# Fitting an antibody to a DUF4364 protein

How do you grip a surface that mixes aromatic rings, positive charges and polar groups already content in water? This site on a DUF4364 domain-containing protein from Thermoplasmata poses that problem for an antibody Fv: any hydrogen bonds to water that binding breaks need replacing.

Target: MVVNTRRCEIEIIREILSLATRGAKKTQILYKTNLSYTQLQEYLSFLLNSHSLEIEEAGNTRIYRTTSKGLETLKDINKILDDLQPRGSY

Starting antibody: VH: DVQLQQSGAELVRPGASVKLSCKASGYTLTDYFMHWVKQTPVHGLEWIGAIDIDDGENAYSQKFKGKATKTADKSSSTAYMELRSLTSEDSAVYYCTIIAYFGSGKDYWGQGTLVTVSS VL: DIVMTQSPKSMSMSVGERVTLSCKASENIGNHLSWYQQKPEQSPKLLIYGASNRATGVPDRFTGSGSATDFTLTLSSVQAEDLADYYCGQDSGATITFGAGTKLELK

A model of the two together, with the target as the first chain:
């Protein structure tokens, strides 16, 4: 059990991109990833600047959505993490 | 530079409601949360919750759900917090704050609003 | 909620003494710990963030250390202007909690 082990950056990026594939509010991302407010700001800024996320404005609501580039990145991350898993540890 | 200006002290009766305000001025920040913190001599600093100033979405401490309602006016960079069904336990200084804005190593705190609930 | 336990509750010190304040978290918070100073009749002021990084304008006599559950704030040489309450706060997730504070008094 790795309950007390902090996630690495690539795992956090995977979580955000996965959550935002169907669109997510900033607070939904905050709650589901359990990031700090500072971490949330830093990761969202990074993913927006790298064009892996975009913001859709729907009235007064901002929706974060994983872009086509972001989906490719998510696939690559999932492949890397799956390849790094020891066989039989599942 | 950012300044957070809070509304003035309130003297209110038990059972009433009060609405506090916090205006950000100076430099316009984007994509931030405004946090609210209660301070009493007995409990020290207690986090009430946060609001995304841009879209009004809220995060709450479980303790303060139902007691505190947070709203925001994006165009005026003003956050509001309404405290309802006031009791003597609600007498406190209430701060607004922006914590660790984008890793800048700097936070911003309002000057505090004293709320006194007098029976 | 993550409980933050500060010790001591208060202490009296002379100018120039070395002071160490303790803050313990009820679960692993990584390095997501901040220290705040609050002087009488003032708002809290950030001293340390990320367990060990000094905030802007904070003198280098203030040092934060620790990780996971055990954290310390050290003043290498207490000055008269350091009379204040000191709080630790954790922000490892969407919920923020504070310690009860340590009052630093000068003799």
């Amino acid at each position: 059990m790795v309950v007390n082990t902090r996630r690495c950056e690539i795992e956090i990026i995977r979580e955000i991109l996965s959550l935002a594939t169907r669109g997510a509010k900033k607070t939904q991302i905050l709650y589901k990833t359990n990031l700090s407010y500072t971490q949330l700001q830093e990761y969202l800024s990074f993913l927006l600047n790298s064009h892996s996320l975009e913001i859709e404005e729907a009235g007064n609501t901002r929706i974060y959505r994983t872009t086509s580039k972001g989906l490719e990145t998510l696939k690559d991350i999932n492949k890397i993490l799956d390849d790094l898993q020891p066989r039989g540890s599942y | 530079d950012v300044q957070l200006q809070q509304s003035g002290a309130e003297l209110v009766r038990p059972g009433a409601s009060v609405k506090l305000s916090c205006k950000a001025s100076g430099y316009t920040l984007t994509d931030y949360f405004m946090h609210w913190v209660k301070q009493t001599p007995v409990h020290g600093l207690e986090w009430i919750g946060a609001i995304d100033i841009d879209d009004g979405e809220n995060a709450y401490s479980q303790k303060f759900k139902g007691k505190a309602t947070k709203t925001a006016d994006k165009s005026s960079s003003t956050a509001y917090m309404e405290l309802r069904s006031l009791t003597s336990e609600d007498s406190a200084v209430y701060y607004c704050t922006i914590i660790a804005y984008f890793g800048s190593g700097k936070d911003y705190w309002g000057q505090g609003t004293l709320v006194t609930v007098s029976s | 909620d993550i409980v933050m336990t500060q010790s001591p509750k208060s202490m009296s010190m002379s100018v120039g003494e070395r002071v160490t304040l303790s803050c313990k978290a009820s679960e692993n918070i990584g390095n997501h710990l901040s220290w705040y100073q609050q002087k009488p009749e003032q708002s809290p002021k950030l001293l340390i963030y990320g367990a060990s990084n000094r905030a802007t304008g904070v003198p280098d006599r203030f040092t934060g250390s620790g990780s996971a559950t055990d954290f310390t704030l050290t003043l290498s040489s207490v000055q008269a202007e350091d009379l204040a309450d000191y709080y630790c706060g954790q922000d490892s997730g969407a919920t923020i909690t504070f310690g009860a504070g340590t009052k630093l008094e000068l003799k």

All structures and binding effects here are computed predictions, not laboratory measurements. Antibody residues are marked VH or VL and numbered sequentially along each chain. Each variant is compared with the parent sequence, the best design so far.

## VH Asp54→Leu; VL Ala94→Gly

True or false: this variant would outperform the starting antibody. True, the model predicts, and both mutations carry forward.

In CDR-H2, VH Leu54 still rests against target Arg62 but gives up the salt bridge. In CDR-L3, VL Gly94 loses contact with target Leu30 and Asn34 while keeping its backbone hydrogen bond to Tyr37. New hydrogen bonds join VL Asp91 and Gly93 to the target backbone at Tyr37 and Leu35, and the VH Asp31 backbone to target Gln41. Glycine may let the loop settle differently, though neither mutation is tested alone.

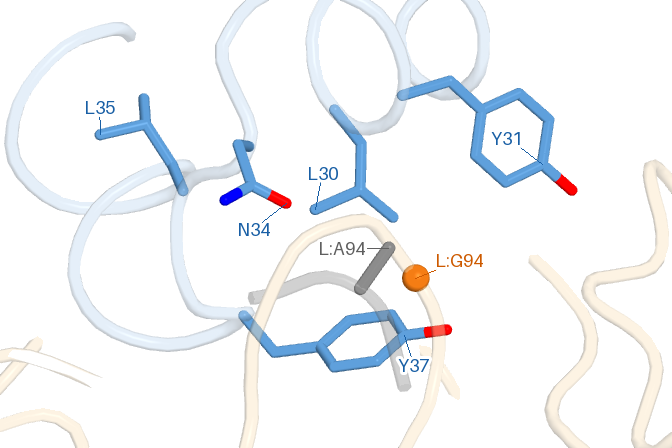
VL Ala94→Gly near target Leu30, Asn34 and Tyr37, with the old side chain gray, the new orange and target residues blue. These views use one predicted model apiece and draw its polar contacts as dashes; the discussion ignores those that don't recur across predictions.

## VH Phe33→Tyr, Asp55→Thr, Ala59→Met; VL Asp91→Asn

Is this variant affinity-enhancing, affinity-reducing or neutral? Strongly reducing, by prediction, with no reliable binding arrangement.

In the parent sequence, VH Phe33 of CDR-H1 nestles against target Lys26, Thr27 and Tyr37, and VL Asp91 bonds to the target backbone. VH Asp55 and Ala59 are peripheral. An added hydroxyl or a lost charge could disturb the central contacts.

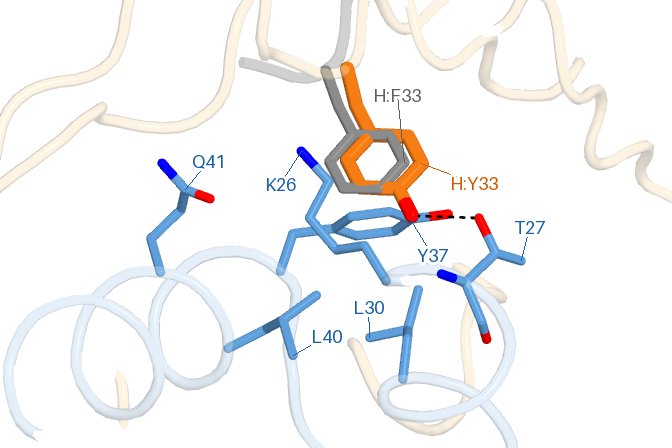
VH Phe33→Tyr among target Lys26, Thr27 and Tyr37.

## VH Asn58→Ile

Does this mutation strengthen or weaken the complex? It greatly weakens the modelled complex, leaving its geometry uncertain.

VH Asn58 in CDR-H2 only grazes target Tyr31, so direct contacts do not explain the loss.

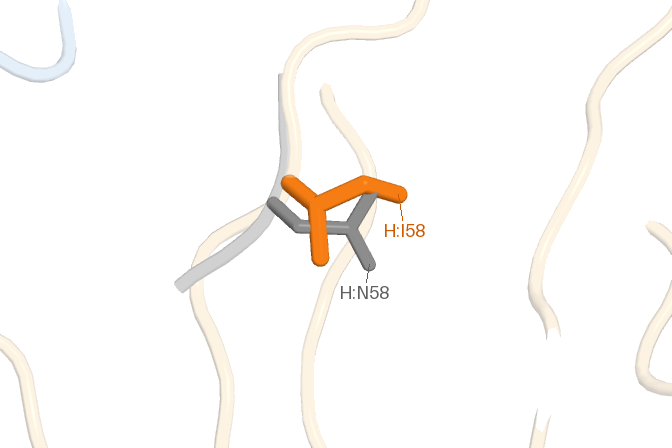
VH Asn58→Ile, with no target residue close enough to draw.

## VH Gly103→Lys; VL His32→Thr, Gly93→Asn, Gly94→Met

Would this variant bind better or worse than the parent sequence? Worse, according to the prediction.

VL Met94 adds packing against target Leu30 and Tyr31. However, VL Asn93 loses glycine's backbone bond to target Leu35, and VL Thr32 in CDR-L1 loses histidine's bond to target Gln39. VH Lys103 in CDR-H3 finds no lasting partner. The extra hydrophobic contact apparently cannot repay the losses.

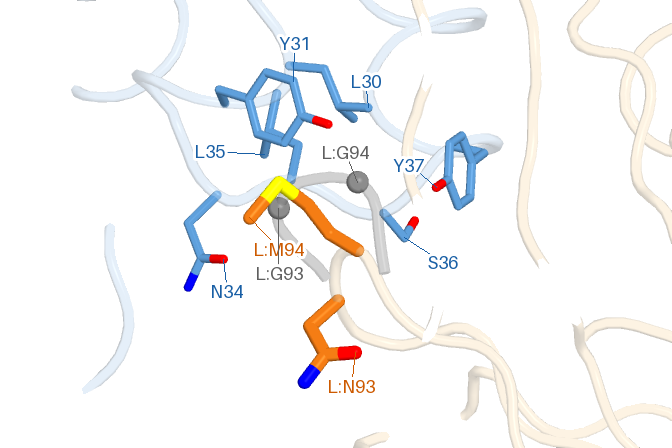
VL Gly94→Met and Gly93→Asn beside target Leu30, Tyr31 and Leu35.

## VH Glu57→Phe; VL Asn31→Tyr

Will the target be bound less tightly after these mutations? Yes, far less tightly in the model, which finds no convincing fit.

Phenylalanine cannot replace the salt bridge from VH Glu57 in CDR-H2 to target Lys25. That may matter more than changing VL Asn31, which merely brushes target Arg6.

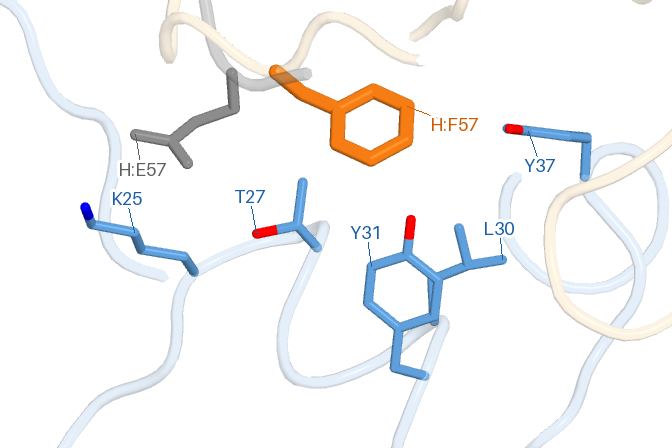
VH Glu57→Phe near target Lys25 and Thr27.

## VH His35→Trp, Gly103→Leu; VL Ile29→Trp, Asp91→Tyr

True or false: this variant would outperform the parent sequence. False: predicted binding is far poorer, with no dependable placement.

VH His35 and VL Asp91 both lie against target Tyr37, where larger rings may not fit. VH Gly103 and VL Ile29 make little or no target contact, though added bulk could distort their loops.

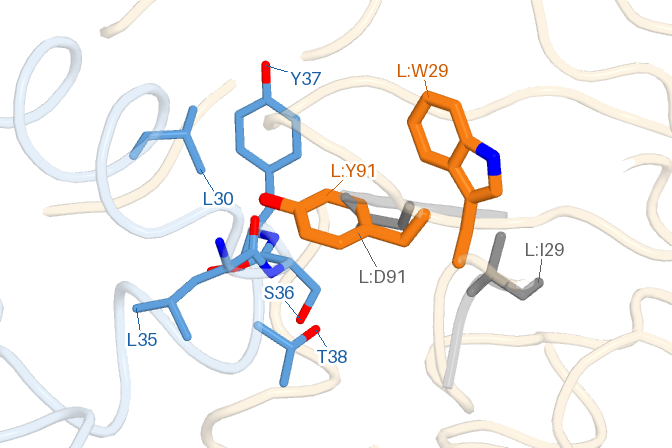
VL Asp91→Tyr and Ile29→Trp laid onto the parent pose, near target Ser36 and Tyr37.

## VH Ala50→Val, Glu57→Tyr; VL Gly93→Tyr, Ile96→Met

Do these mutations enhance affinity, reduce it or leave it unchanged? They sharply reduce predicted affinity, and the docking becomes uncertain.

VH Ala50 and VL Ile96 both touch target Tyr37 in the parent sequence. This variant reshapes that packing, removes the charge facing target Lys25 and replaces the glycine bonded to target Leu35. Any of these could contribute.

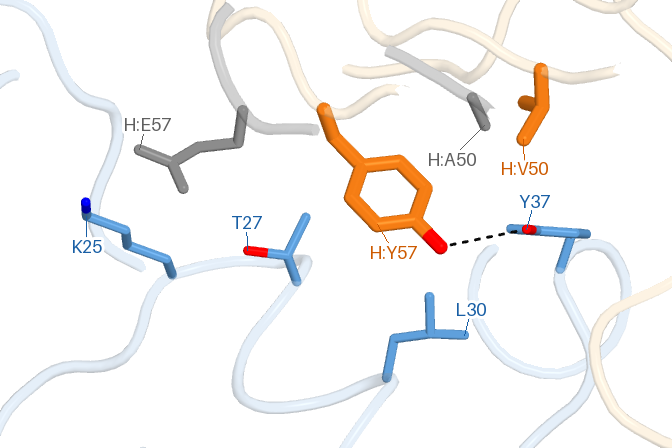
VH Glu57→Tyr and Ala50→Val near target Lys25, Thr27 and Tyr37.

## VH Asn58→Thr

Does threonine here strengthen or weaken the complex? It is predicted to weaken it.

A faint contact with target Tyr31 gives way to one with Thr27, which explains little. Threonine and isoleucine both branch next to the backbone, a shape that may suit this part of CDR-H2 poorly.

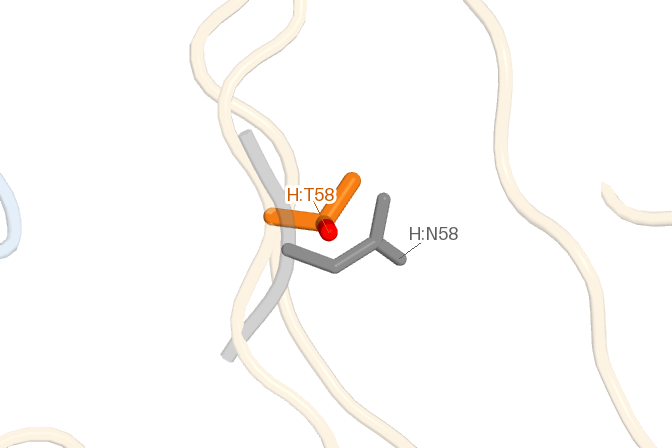
VH Asn58→Thr, with no target residue within drawing range.

## VH Phe33→Gln; VL Gly93→Lys

Would this pair bind better or worse? Much worse, by computation, with no trustworthy pose.

Glutamine removes the ring lying against target Lys26, Thr27 and Tyr37. Lysine adds a long, charged side chain where CDR-L3 meets the backbone of target Leu35. Either could spoil a close fit.

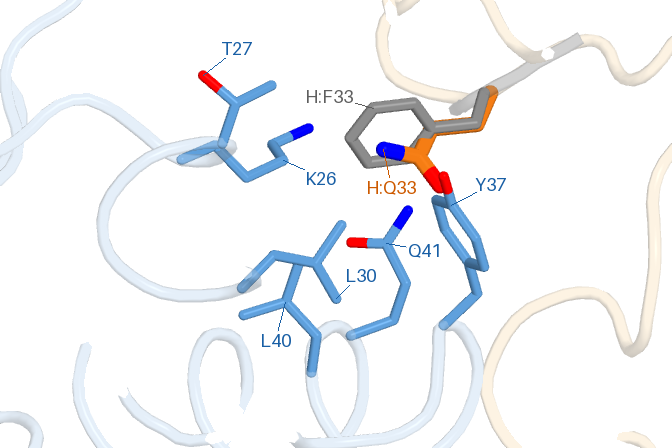
VH Phe33→Gln laid onto the parent pose, beside target Lys26, Thr27 and Tyr37.

## VL Gly30→Pro

Will proline loosen the hold on the target? No, predicted binding is tighter, and this becomes the parent sequence.

This CDR-L1 position trades a glancing contact with target Arg6 for one with Asn34, while VH Trp47 gains packing against target Tyr37. Proline restricts backbone motion, so the benefit may be indirect.

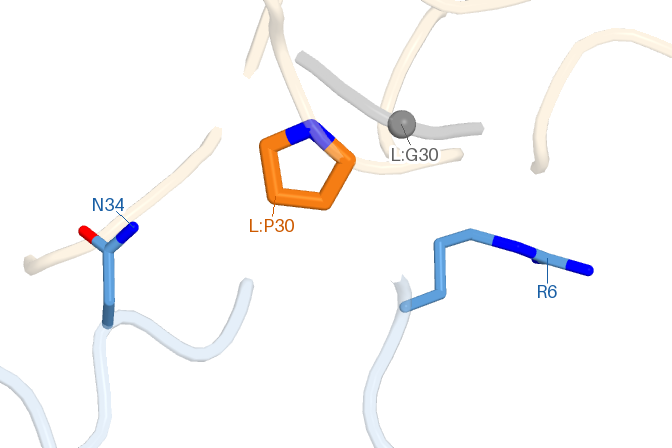
VL Gly30→Pro with target Arg6 and Asn34.

## VH His35→Gln, Phe102→Tyr; VL Ser92→Thr, Thr95→Pro

True or false: this variant would beat the parent sequence. False: it is predicted to fall far short, and cannot be placed confidently.

Beforehand, VH His35 contacts target Tyr37, and VH Phe102 lies against target Gln41 and Ser45. The VL residues touch the target only lightly, but proline could bend CDR-L3 and misalign neighboring hydrogen bonds.

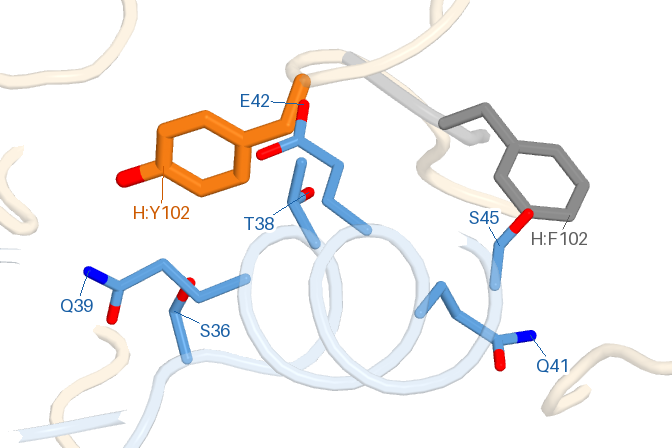
VH Phe102→Tyr laid onto the parent pose, near target Gln41, Glu42 and Ser45.

## VH Glu57→Asp, Ala100→Ser, Phe102→Tyr; VL His32→Asn

Is this combination affinity-enhancing, affinity-reducing or neutral? Enhancing, in the model, and all four mutations are kept.

The shorter VH Asp57 retains the salt bridge to target Lys25 and adds a hydrogen bond to Thr27. VL Asn32 bonds to target Ser36, where histidine bonded to Gln39. In CDR-H3, VH Ser100 exchanges a backbone bond to target Thr38 for packing, and VH Tyr102 keeps contact with target Gln41 but loses Ser45.

Short polar groups plausibly suit this hydroxyl-rich surface. VH Tyr102 also appeared in the previous variant, so it is unlikely to explain that loss alone.

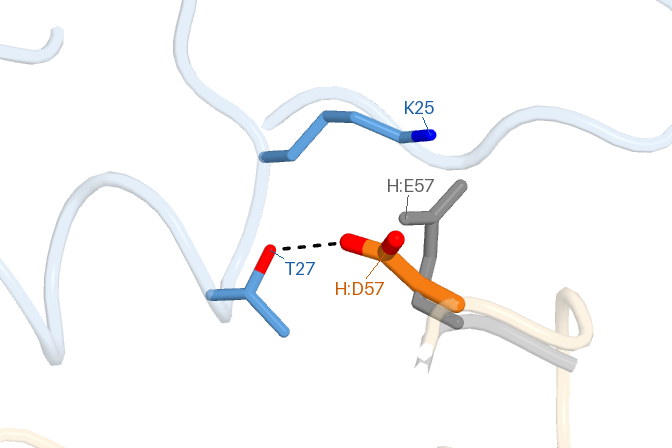
VH Glu57→Asp beside target Lys25 and Thr27.

## VH Tyr32→Gln, Asn58→Gln, Tyr101→Val; VL Pro30→Arg

Do these mutations strengthen or weaken the complex? They strengthen the predicted complex and join the parent sequence.

VH Val101 fits against target Thr38 and bonds to it through its backbone, while VL Arg30 hydrogen-bonds to the backbone of target Asn34. Neither predecessor held a steady contact. VH Gln32 and Gln58 remain marginal.

Elsewhere, VH Asp57 swaps its salt bridge for bonds to the target backbone at Lys26 and Thr27. Target Tyr37 gains VH Ser100 as a packing partner and loses VH Trp47 and Ala50. Better backbone bonding may explain the gain, but no single mutation can be credited.

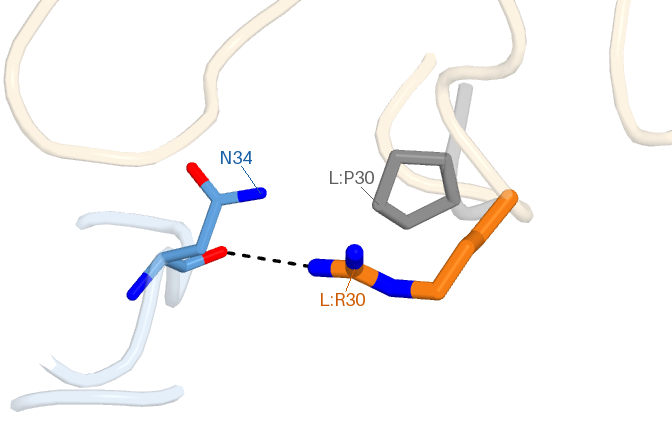
VL Pro30→Arg beside target Asn34.

## VH Asp55→Gln, Val101→Ala; VL Asp91→Phe, Gly93→Leu

Would this variant bind better or worse? Far worse, the model suggests, with no settled orientation.

VH loses an acid beside target Arg62 and trims the valine against target Thr38. In VL, bulky hydrophobic residues replace those bonding to target Asn34, Leu35 and Tyr37, probably a poor match for exposed polar groups.

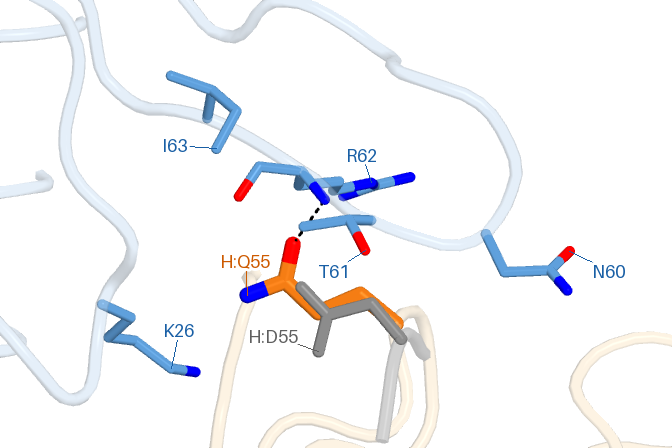
VH Asp55→Gln near target Lys26, Asn60 and Arg62.

## VH Asp52→Thr, Asp57→Arg; VL Ser92→Pro, Gly94→Leu

Will the target be held less tightly? Yes, much less tightly by prediction, and in a different pose.

The VH Asp52 salt bridge to target Lys26 disappears, as do the hydrogen bonds of VH Asp57 and VL Gly94. Instead, VH Arg57 pairs with target Glu72, VL Pro92 meets target Thr21 and Arg22, and VL Leu94 meets target Glu72 and Lys75. A more positive CDR-H2 may disfavor the original lysine-bearing patch.

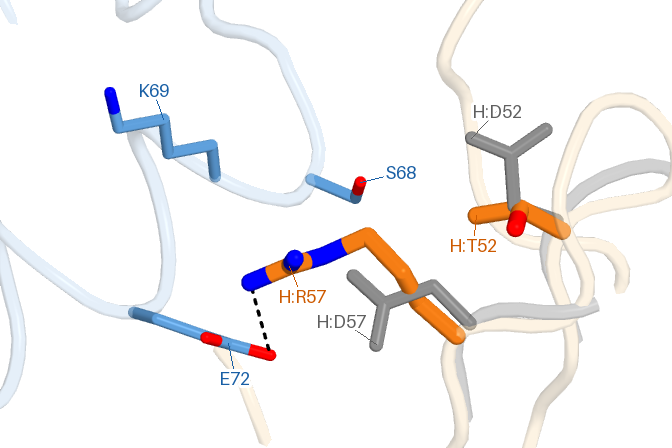
VH Asp57→Arg and Asp52→Thr near target Ser68, Lys69 and Glu72, with the old binder laid onto the new pose.

## The resulting antibody

The best design carries VH Tyr32→Gln, Asp54→Leu, Glu57→Asp, Asn58→Gln, Ala100→Ser, Tyr101→Val and Phe102→Tyr, with VL Gly30→Arg, His32→Asn and Ala94→Gly. It is predicted to bind far better than the start, through a confidently modelled interface.

Final sequence: VH: DVQLQQSGAELVRPGASVKLSCKASGYTLTDQFMHWVKQTPVHGLEWIGAIDILDGDQAYSQKFKGKATKTADKSSSTAYMELRSLTSEDSAVYYCTIISVYGSGKDYWGQGTLVTVSS VL: DIVMTQSPKSMSMSVGERVTLSCKASENIRNNLSWYQQKPEQSPKLLIYGASNRATGVPDRFTGSGSATDFTLTLSSVQAEDLADYYCGQDSGGTITFGAGTKLELK

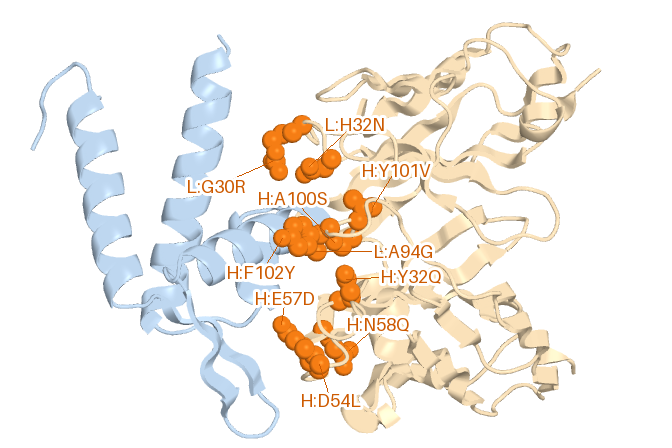
The final complex, with the target pale blue, the antibody pale orange and side chains that differ from the start as orange spheres.

## What this target wants

The predictions favor surrounding target Tyr37 with the rings of VH Phe33 and His35, small VH Ser100 and aliphatic VL Ile96. Alongside, VL Arg30, Asp91, Gly93 and Gly94 hydrogen-bond to the target stretch from Asn34 to Tyr37, largely through backbone atoms. VH Val101 and Tyr102 supply hydrophobic and aromatic packing along the adjoining helix.

They also favor short acids in CDR-H2: VH Asp52 for target Lys26, VH Asp55 beside target Arg62, and VH Asp57 for hydrogen bonds around target Thr27.

They disfavor isoleucine or threonine at VH 58. Judging only from combined mutations, they also discourage replacing VH Phe33, VH His35 or VL Asp91, enlarging the VL glycines at 93 and 94, and putting aromatic or positive side chains at VH 57.